User: The target is an anti-sigma regulatory factor from Eubacteriales: MKSADTVSLCIPLKAEYVSVVRLTASGVASRAGFDIDSIEDIKVALSEVLGKIIENQPSIDRINIDFVLQGDGISVNIDIPESIPDLFNNEEDKFALAIIKSLMDDMEMIRQDHIVITMVKKLGKAV

The starting binder is this nanobody: QVQLQESGGGLVQPGGSLRLSCAASGFEFGFHIMSWVRQAPGKGLEVVSDISNNGDTTYYADSVRGRFTISRDNAKNTLYLQMNSLKPEDTAVYYCAKLQFGIFGLDYGYRGPGTQVTVSS

Here is the predicted structure of the unmutated complex.
Amino acid sequence: MKSADTVSLCIPLKAEYVSVVRLTASGVASRAGFDIDSIEDIKVALSEVLGKIIENQPSIDRINIDFVLQGDGISVNIDIPESIPDLFNNEEDKFALAIIKSLMDDMEMIRQDHIVITMVKKLGKAV
Amino acid sequence: QVQLQESGGGLVQPGGSLRLSCAASGFEFGFHIMSWVRQAPGKGLEVVSDISNNGDTTYYADSVRGRFTISRDNAKNTLYLQMNSLKPEDTAVYYCAKLQFGIFGLDYGYRGPGTQVTVSS
Repeated sequence: MKSADTVSLCIPLKAEYVSVVRLTASGVASRAGFDIDSIEDIKVALSEVLGKIIENQPSIDRINIDFVLQGDGISVNIDIPESIPDLFNNEEDKFALAIIKSLMDDMEMIRQDHIVITMVKKLGKAV
Repeated sequence: QVQLQESGGGLVQPGGSLRLSCAASGFEFGFHIMSWVRQAPGKGLEVVSDISNNGDTTYYADSVRGRFTISRDNAKNTLYLQMNSLKPEDTAVYYCAKLQFGIFGLDYGYRGPGTQVTVSS
């Protein structure tokens, strides 16, 4: 078994830095071998997630995003060291959640006193 | 196909310790959040602990915080739960789970058959 490559990005949690996350995702996903349509899916999913986080106005001023490259895909991980009880847990967020789940192969979330969001896109014919 | 297999359960006296293991196959283990969930007789499922894909972030239910430690070895595709200072209320079937977020909250997408932990005098 071999180690995954991880690219970590730490940016101010502000709307104007979402473009930096999208550019990084494009570069990382291109290196992983994703086609243009799949790269766009990843970028749109990230925009939706980050947009909802910013809308909830958490007290943190920076956010860390890890891109994990291994085997047959990519895992994008966002760790928010505070509780946001309403994030993806209300009627207003159902549409954004549906969009994300249509673009990514998996979406996972721990929502207790700390938020961890994980999105997975697989390489291959299924997507 | 996703396969999860728990082991390490058994009968132990209060104050004792057990270490649970879960062997994972059929998916990219290192991409995913992994969880231990438990079910006491006649009760619903309770999330015991979660661990992020790289192992850096962990979460514990209040009832086990300070006594249980979740860990993972992505090179071996294995999830662990170290259980110390066990109490009778920890008696349950413990499941290794690959969780996913559904429209109505937490969804336990895949879990193993479980391992029985019994804490009794």

Where does it sit?

Model: On the target's strands and an adjoining helix, where hydrophobic side chains mix with acidic ones such as Asp72, Asp106 and Glu108. Numbering runs sequentially along each chain, with no antibody scheme. All structures and outcomes here are predictions, untested by experiment. Each trial is compared with the template, the best design so far.

User: Is phenylalanine in place of the binder's Ile51 better, worse or the same for binding?

Model: Worse, by prediction. Ile51, in CDR2, only grazes target Ile110, and with phenylalanine the binder cannot be placed reliably. So slight a contact doesn't explain the loss.

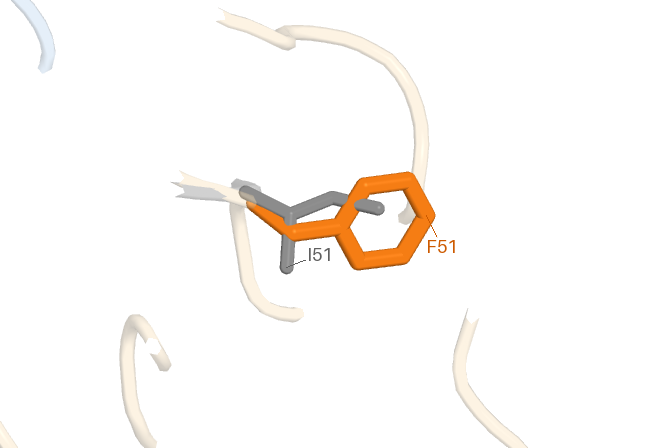
Phenylalanine (orange) replaces binder Ile51 (gray), with no target residue (blue in other close-ups) near enough to draw. Each close-up shows one of several predicted models, with close polar atoms joined by dashes; the discussion ignores those that don't recur across predictions.

User: True or false: with tyrosine in place of Gln100, the nanobody binds less tightly than the template.

Model: True, it is predicted to bind less tightly. Gln100, in CDR3, brushes target Asp106 and Met107, while the variant has no dependable binding position. There may be too little room for a ring.

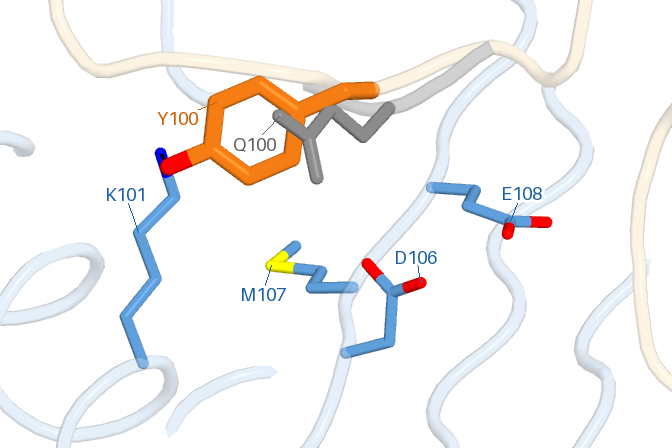
Tyrosine replaces binder Gln100, beside target Lys101, Asp106, Met107 and Glu108.

User: How would tyrosine in place of Asp50 change the binder's engagement?

Model: It weakens the modelled engagement. Asp50, in CDR2, rests against target Ile110. Tyrosine leaves the complex uncertain, so there are no new contacts to interpret.

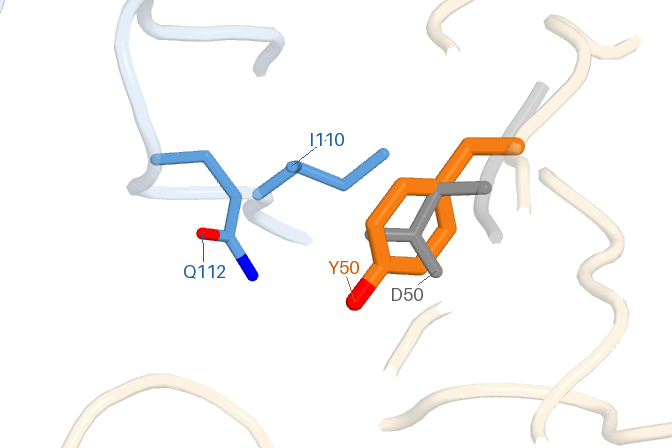
Tyrosine replaces binder Asp50, near target Ile110 and Gln112.

User: Is threonine in place of Glu28 worth pursuing?

Model: Yes, it is predicted to bind far better. Glu28, in CDR1, lies against target Gln70 but brings its negative charge close to target Asp72. Threonine keeps the Gln70 contact and hydrogen-bonds to Asp72. Trading repulsion for a hydrogen bond probably explains the gain, which comes even though binder Lys98 loses its salt bridge to target Glu108. Thr28 enters the template.

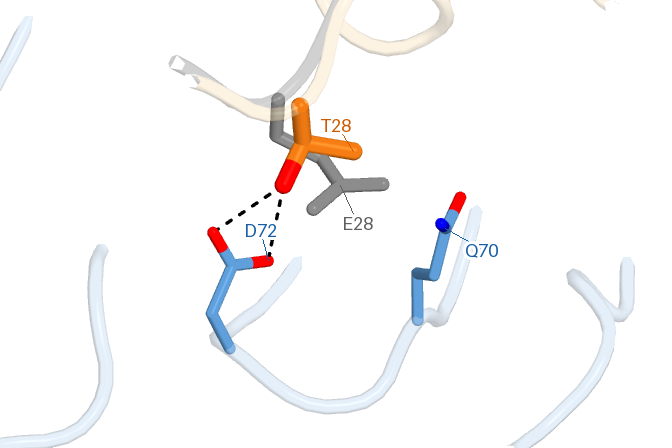
Threonine replaces binder Glu28, beside target Gln70 and Asp72.

User: Is threonine in place of Asp50 better, worse or the same?

Model: Far worse in predicted binding. Both side chains touch target Ile110, so the contacts don't reveal why. Asp50 stays, having outranked both a large and a small neutral replacement.

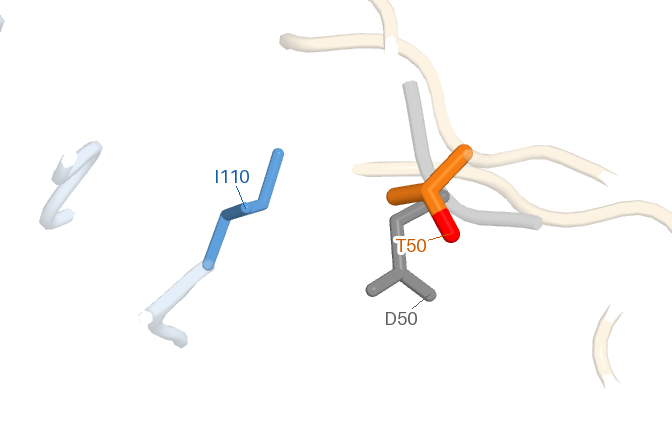
Threonine replaces binder Asp50, next to target Ile110.

User: True or false: arginine in place of Phe31 loosens binding.

Model: True, and the computed loss is large. Phe31, in CDR1, nestles among target Val68, Gln70, Gly73, Ile74, Ser75 and Val120, its backbone hydrogen-bonding to Ser75. Arginine yields no trustworthy arrangement, probably because this largely nonpolar patch offers little compensation for burying a charge.

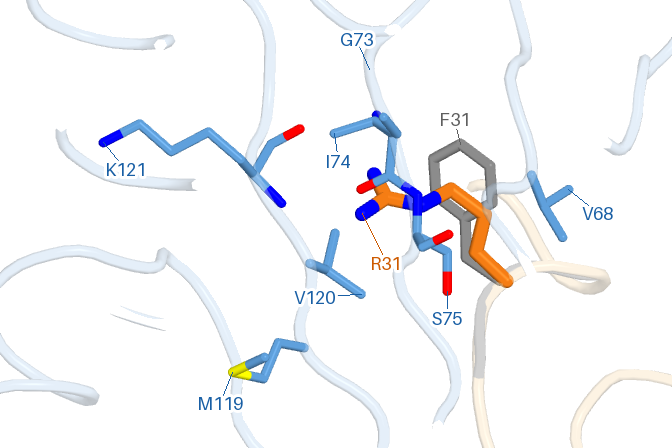
Arginine replaces binder Phe31, overlaid on the template's pose near target Val68, Ile74, Ser75 and Val120.

User: How would threonine in place of Ser52 change engagement?

Model: It greatly weakens predicted engagement. Either residue at this CDR2 position meets target Val116, but binder Thr57 loses its packing against Val116, as does binder Thr28 against target Gln70. The added methyl group may nudge the binder out of position. Regaining the salt bridge from binder Lys98 to target Glu108 doesn't compensate.

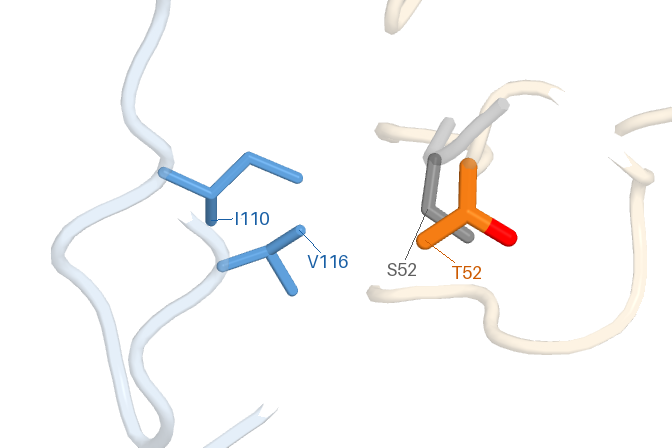
Threonine replaces binder Ser52, near target Ile110 and Val116.

User: Is asparagine in place of the binder's Phe101 worth pursuing?

Model: Not for binding, which is predicted to stay about the same. Phe101, in CDR3, lies against target Phe88, Leu97, Met107 and Arg111, and its backbone hydrogen-bonds to target Lys101 and the Met107 backbone. Asparagine instead leans on target Lys101 and makes hydrogen bonds with Asp106 and the Met107 backbone. Binder His32 loses contact with target Asp106, but binder Leu99, Gly102 and Ile103 gain contacts with target Glu108, Met109 and Met107, respectively. These may offset the missing ring. The template keeps Phe101.

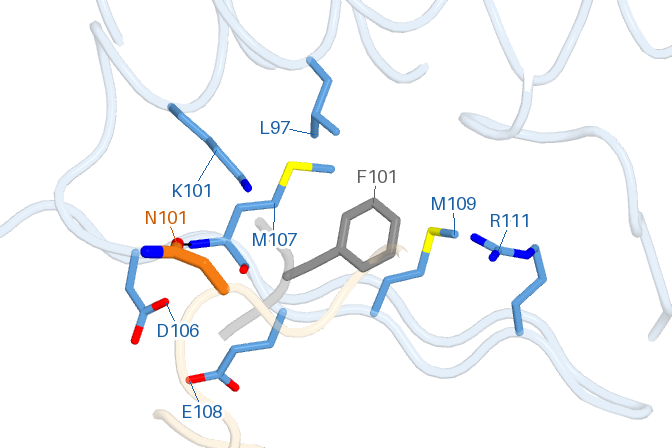
Asparagine replaces binder Phe101, among target Leu97, Lys101, Asp106 and Met107.

User: Is leucine in place of Thr28 better, worse or the same?

Model: Far worse, the predictions say. Leucine only skims target Gln70 and Asp72, and has no hydroxyl to hydrogen-bond with the aspartate. Being uncharged is apparently not enough here.

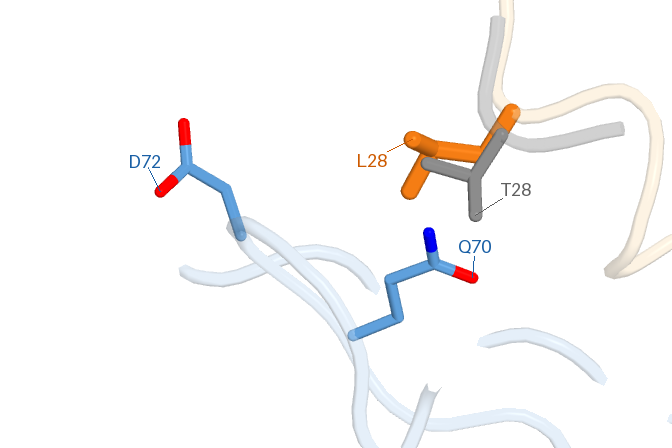
Leucine replaces binder Thr28, beside target Gln70 and Asp72.

User: True or false: isoleucine in place of Phe101 makes the nanobody bind less tightly.

Model: False; it is expected to bind more tightly. Isoleucine keeps both backbone hydrogen bonds and the packing against target Leu97 and Met107, giving up Phe88 and Arg111 while reaching Met109. Binder Ile103 also gains contact with target Ala98. A compact, branched side chain may fit better between helix and strand. Ile101 joins Thr28 in the template.

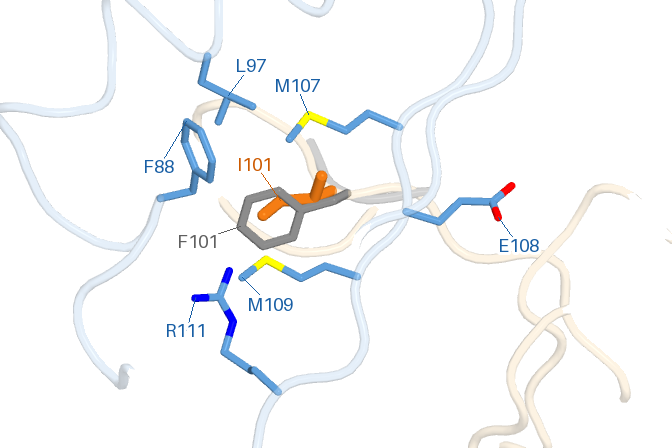
Isoleucine replaces binder Phe101, among target Phe88, Leu97, Met107 and Met109.

User: How would leucine in place of Phe31 change engagement?

Model: It strengthens the modelled engagement. Leucine still covers target Val68, Gln70, Gly73, Ser75 and Val120, though the Ile74 contact and the hydrogen bond to Ser75 disappear. Elsewhere, binder Gln100 gains a hydrogen bond to the backbone of target Met107. Leucine plausibly supplies enough hydrophobic surface in a shape that is easier to accommodate. Leu31 is carried forward.

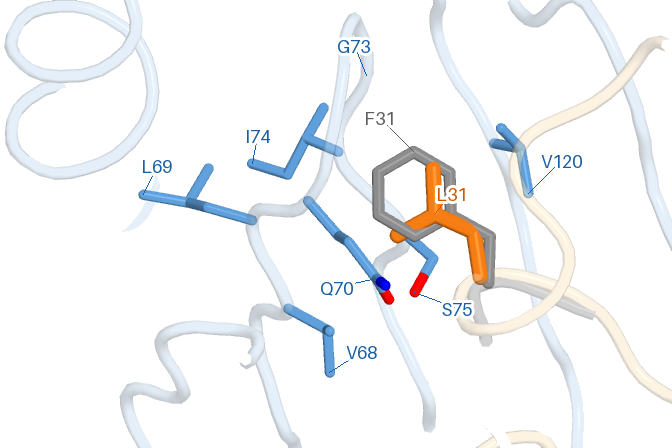
Leucine replaces binder Phe31, among target Val68, Gln70, Ser75 and Val120.

User: Is threonine in place of Leu31 worth pursuing?

Model: No, it is predicted to bind far worse. Leucine spans the patch around target Val68 and Val120, whereas the threonine variant finds no convincing fit. Threonine is probably too short and polar for that surface.

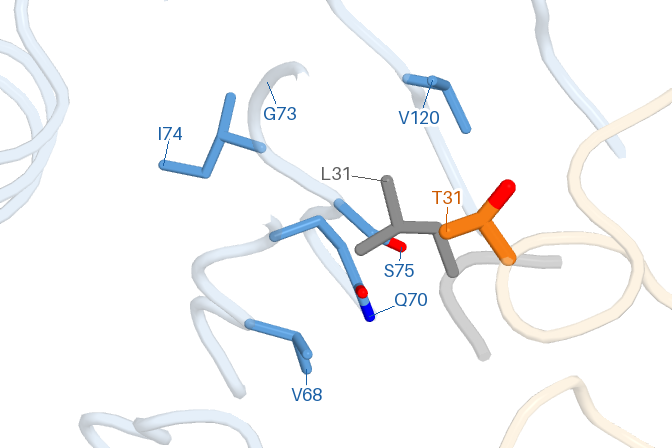
Threonine replaces binder Leu31, among target Val68, Gln70, Ser75 and Val120.

User: Is glutamate in place of Gln100 better, worse or the same?

Model: Worse in computed binding. In this template, Gln100 hydrogen-bonds to target Asp106 and the Met107 backbone. Glutamate loses both bonds and sets a negative charge beside Asp106, while binder Tyr108 stops packing against target Lys101. These costs seem to outweigh the gains: salt bridges from the glutamate to target Lys101 and from binder Lys98 to target Glu108, and contact between binder Phe104 and target Lys94.

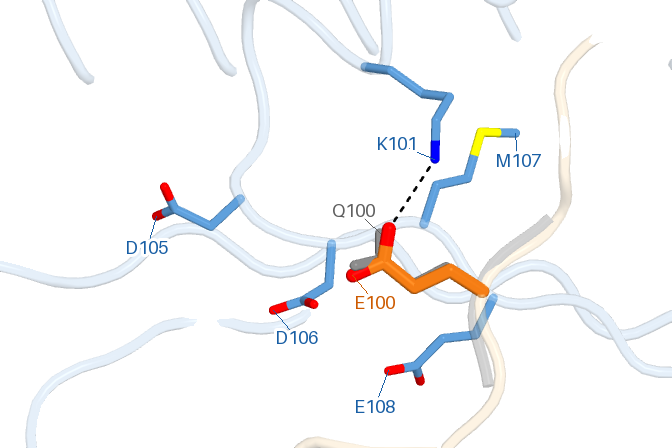
Glutamate replaces binder Gln100, near target Lys101, Asp106 and Met107.

User: True or false: glutamate in place of Thr28 loosens binding.

Model: True, predicted binding falls sharply. This mutation restores the starting residue, exchanging the hydrogen bond to target Asp72 for likely repulsion and losing the packing against Gln70. Distant contacts shift too: binder Asn53 gains hydrogen bonds to target Ser75 and Asn77, but binder Gln100 loses its bond to target Met107, and binder Ile103 leaves target Leu97 and Ala98.

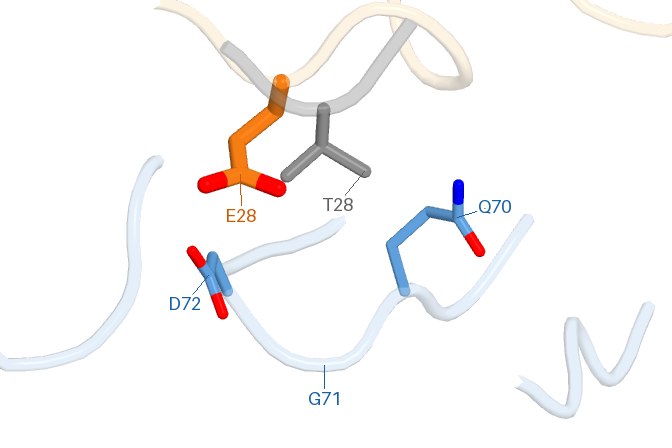
Glutamate replaces binder Thr28, beside target Gln70, Gly71 and Asp72.

User: How would arginine in place of His32 change engagement?

Model: It is expected to weaken engagement greatly. His32, in CDR1, fits against target Asp106, Glu108 and Val120 and hydrogen-bonds to Glu108. With arginine, no reliable complex emerges. Its charge suits the acidic neighbours, but it may be too long for the space the ring occupies.

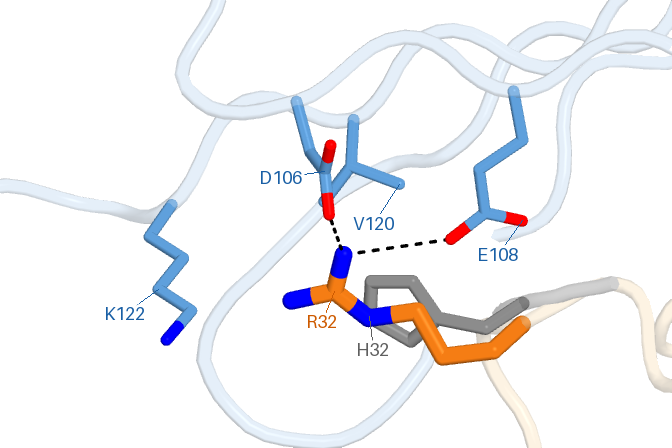
Arginine replaces binder His32, near target Asp106, Glu108, Val120 and Lys122.

User: Which design ranks highest overall?

Model: The one carrying Thr28, Leu31 and Ile101. It is predicted to bind far better than the start, with a confidently modelled interface. Its sequence is: QVQLQESGGGLVQPGGSLRLSCAASGFTFGLHIMSWVRQAPGKGLEVVSDISNNGDTTYYADSVRGRFTISRDNAKNTLYLQMNSLKPEDTAVYYCAKLQIGIFGLDYGYRGPGTQVTVSS

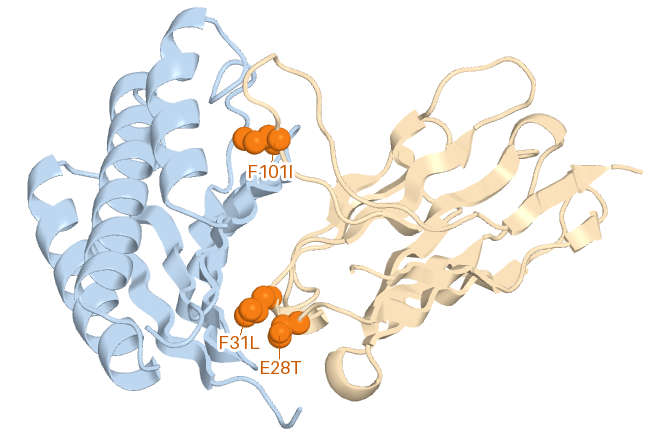
The final complex shows the target in pale blue and the binder in pale orange, with side chains that differ from the start as orange spheres.

User: What does this target want from a binder?

Model: The predictions favor medium-sized aliphatic side chains on its hydrophobic patches: binder Leu31 against target Val68 and Val120, and binder Ile101 against target Leu97, Met107 and Met109. Beside its acidic residues they favor hydrogen-bond donors, with binder Thr28, His32 and Gln100 meeting target Asp72, Glu108 and Asp106, respectively. Binder Ile33, Thr57, Tyr59, Lys98, Ile103 and Tyr108 also line the interface, though no trial varies them.

On the binder, the predictions argue against negative charge at 28 or 100, leucine at 28, arginine or threonine at 31, and bulkier residues at 32 or 100. They also favor keeping Asp50, Ile51 and Ser52, where every replacement tried ranks lower.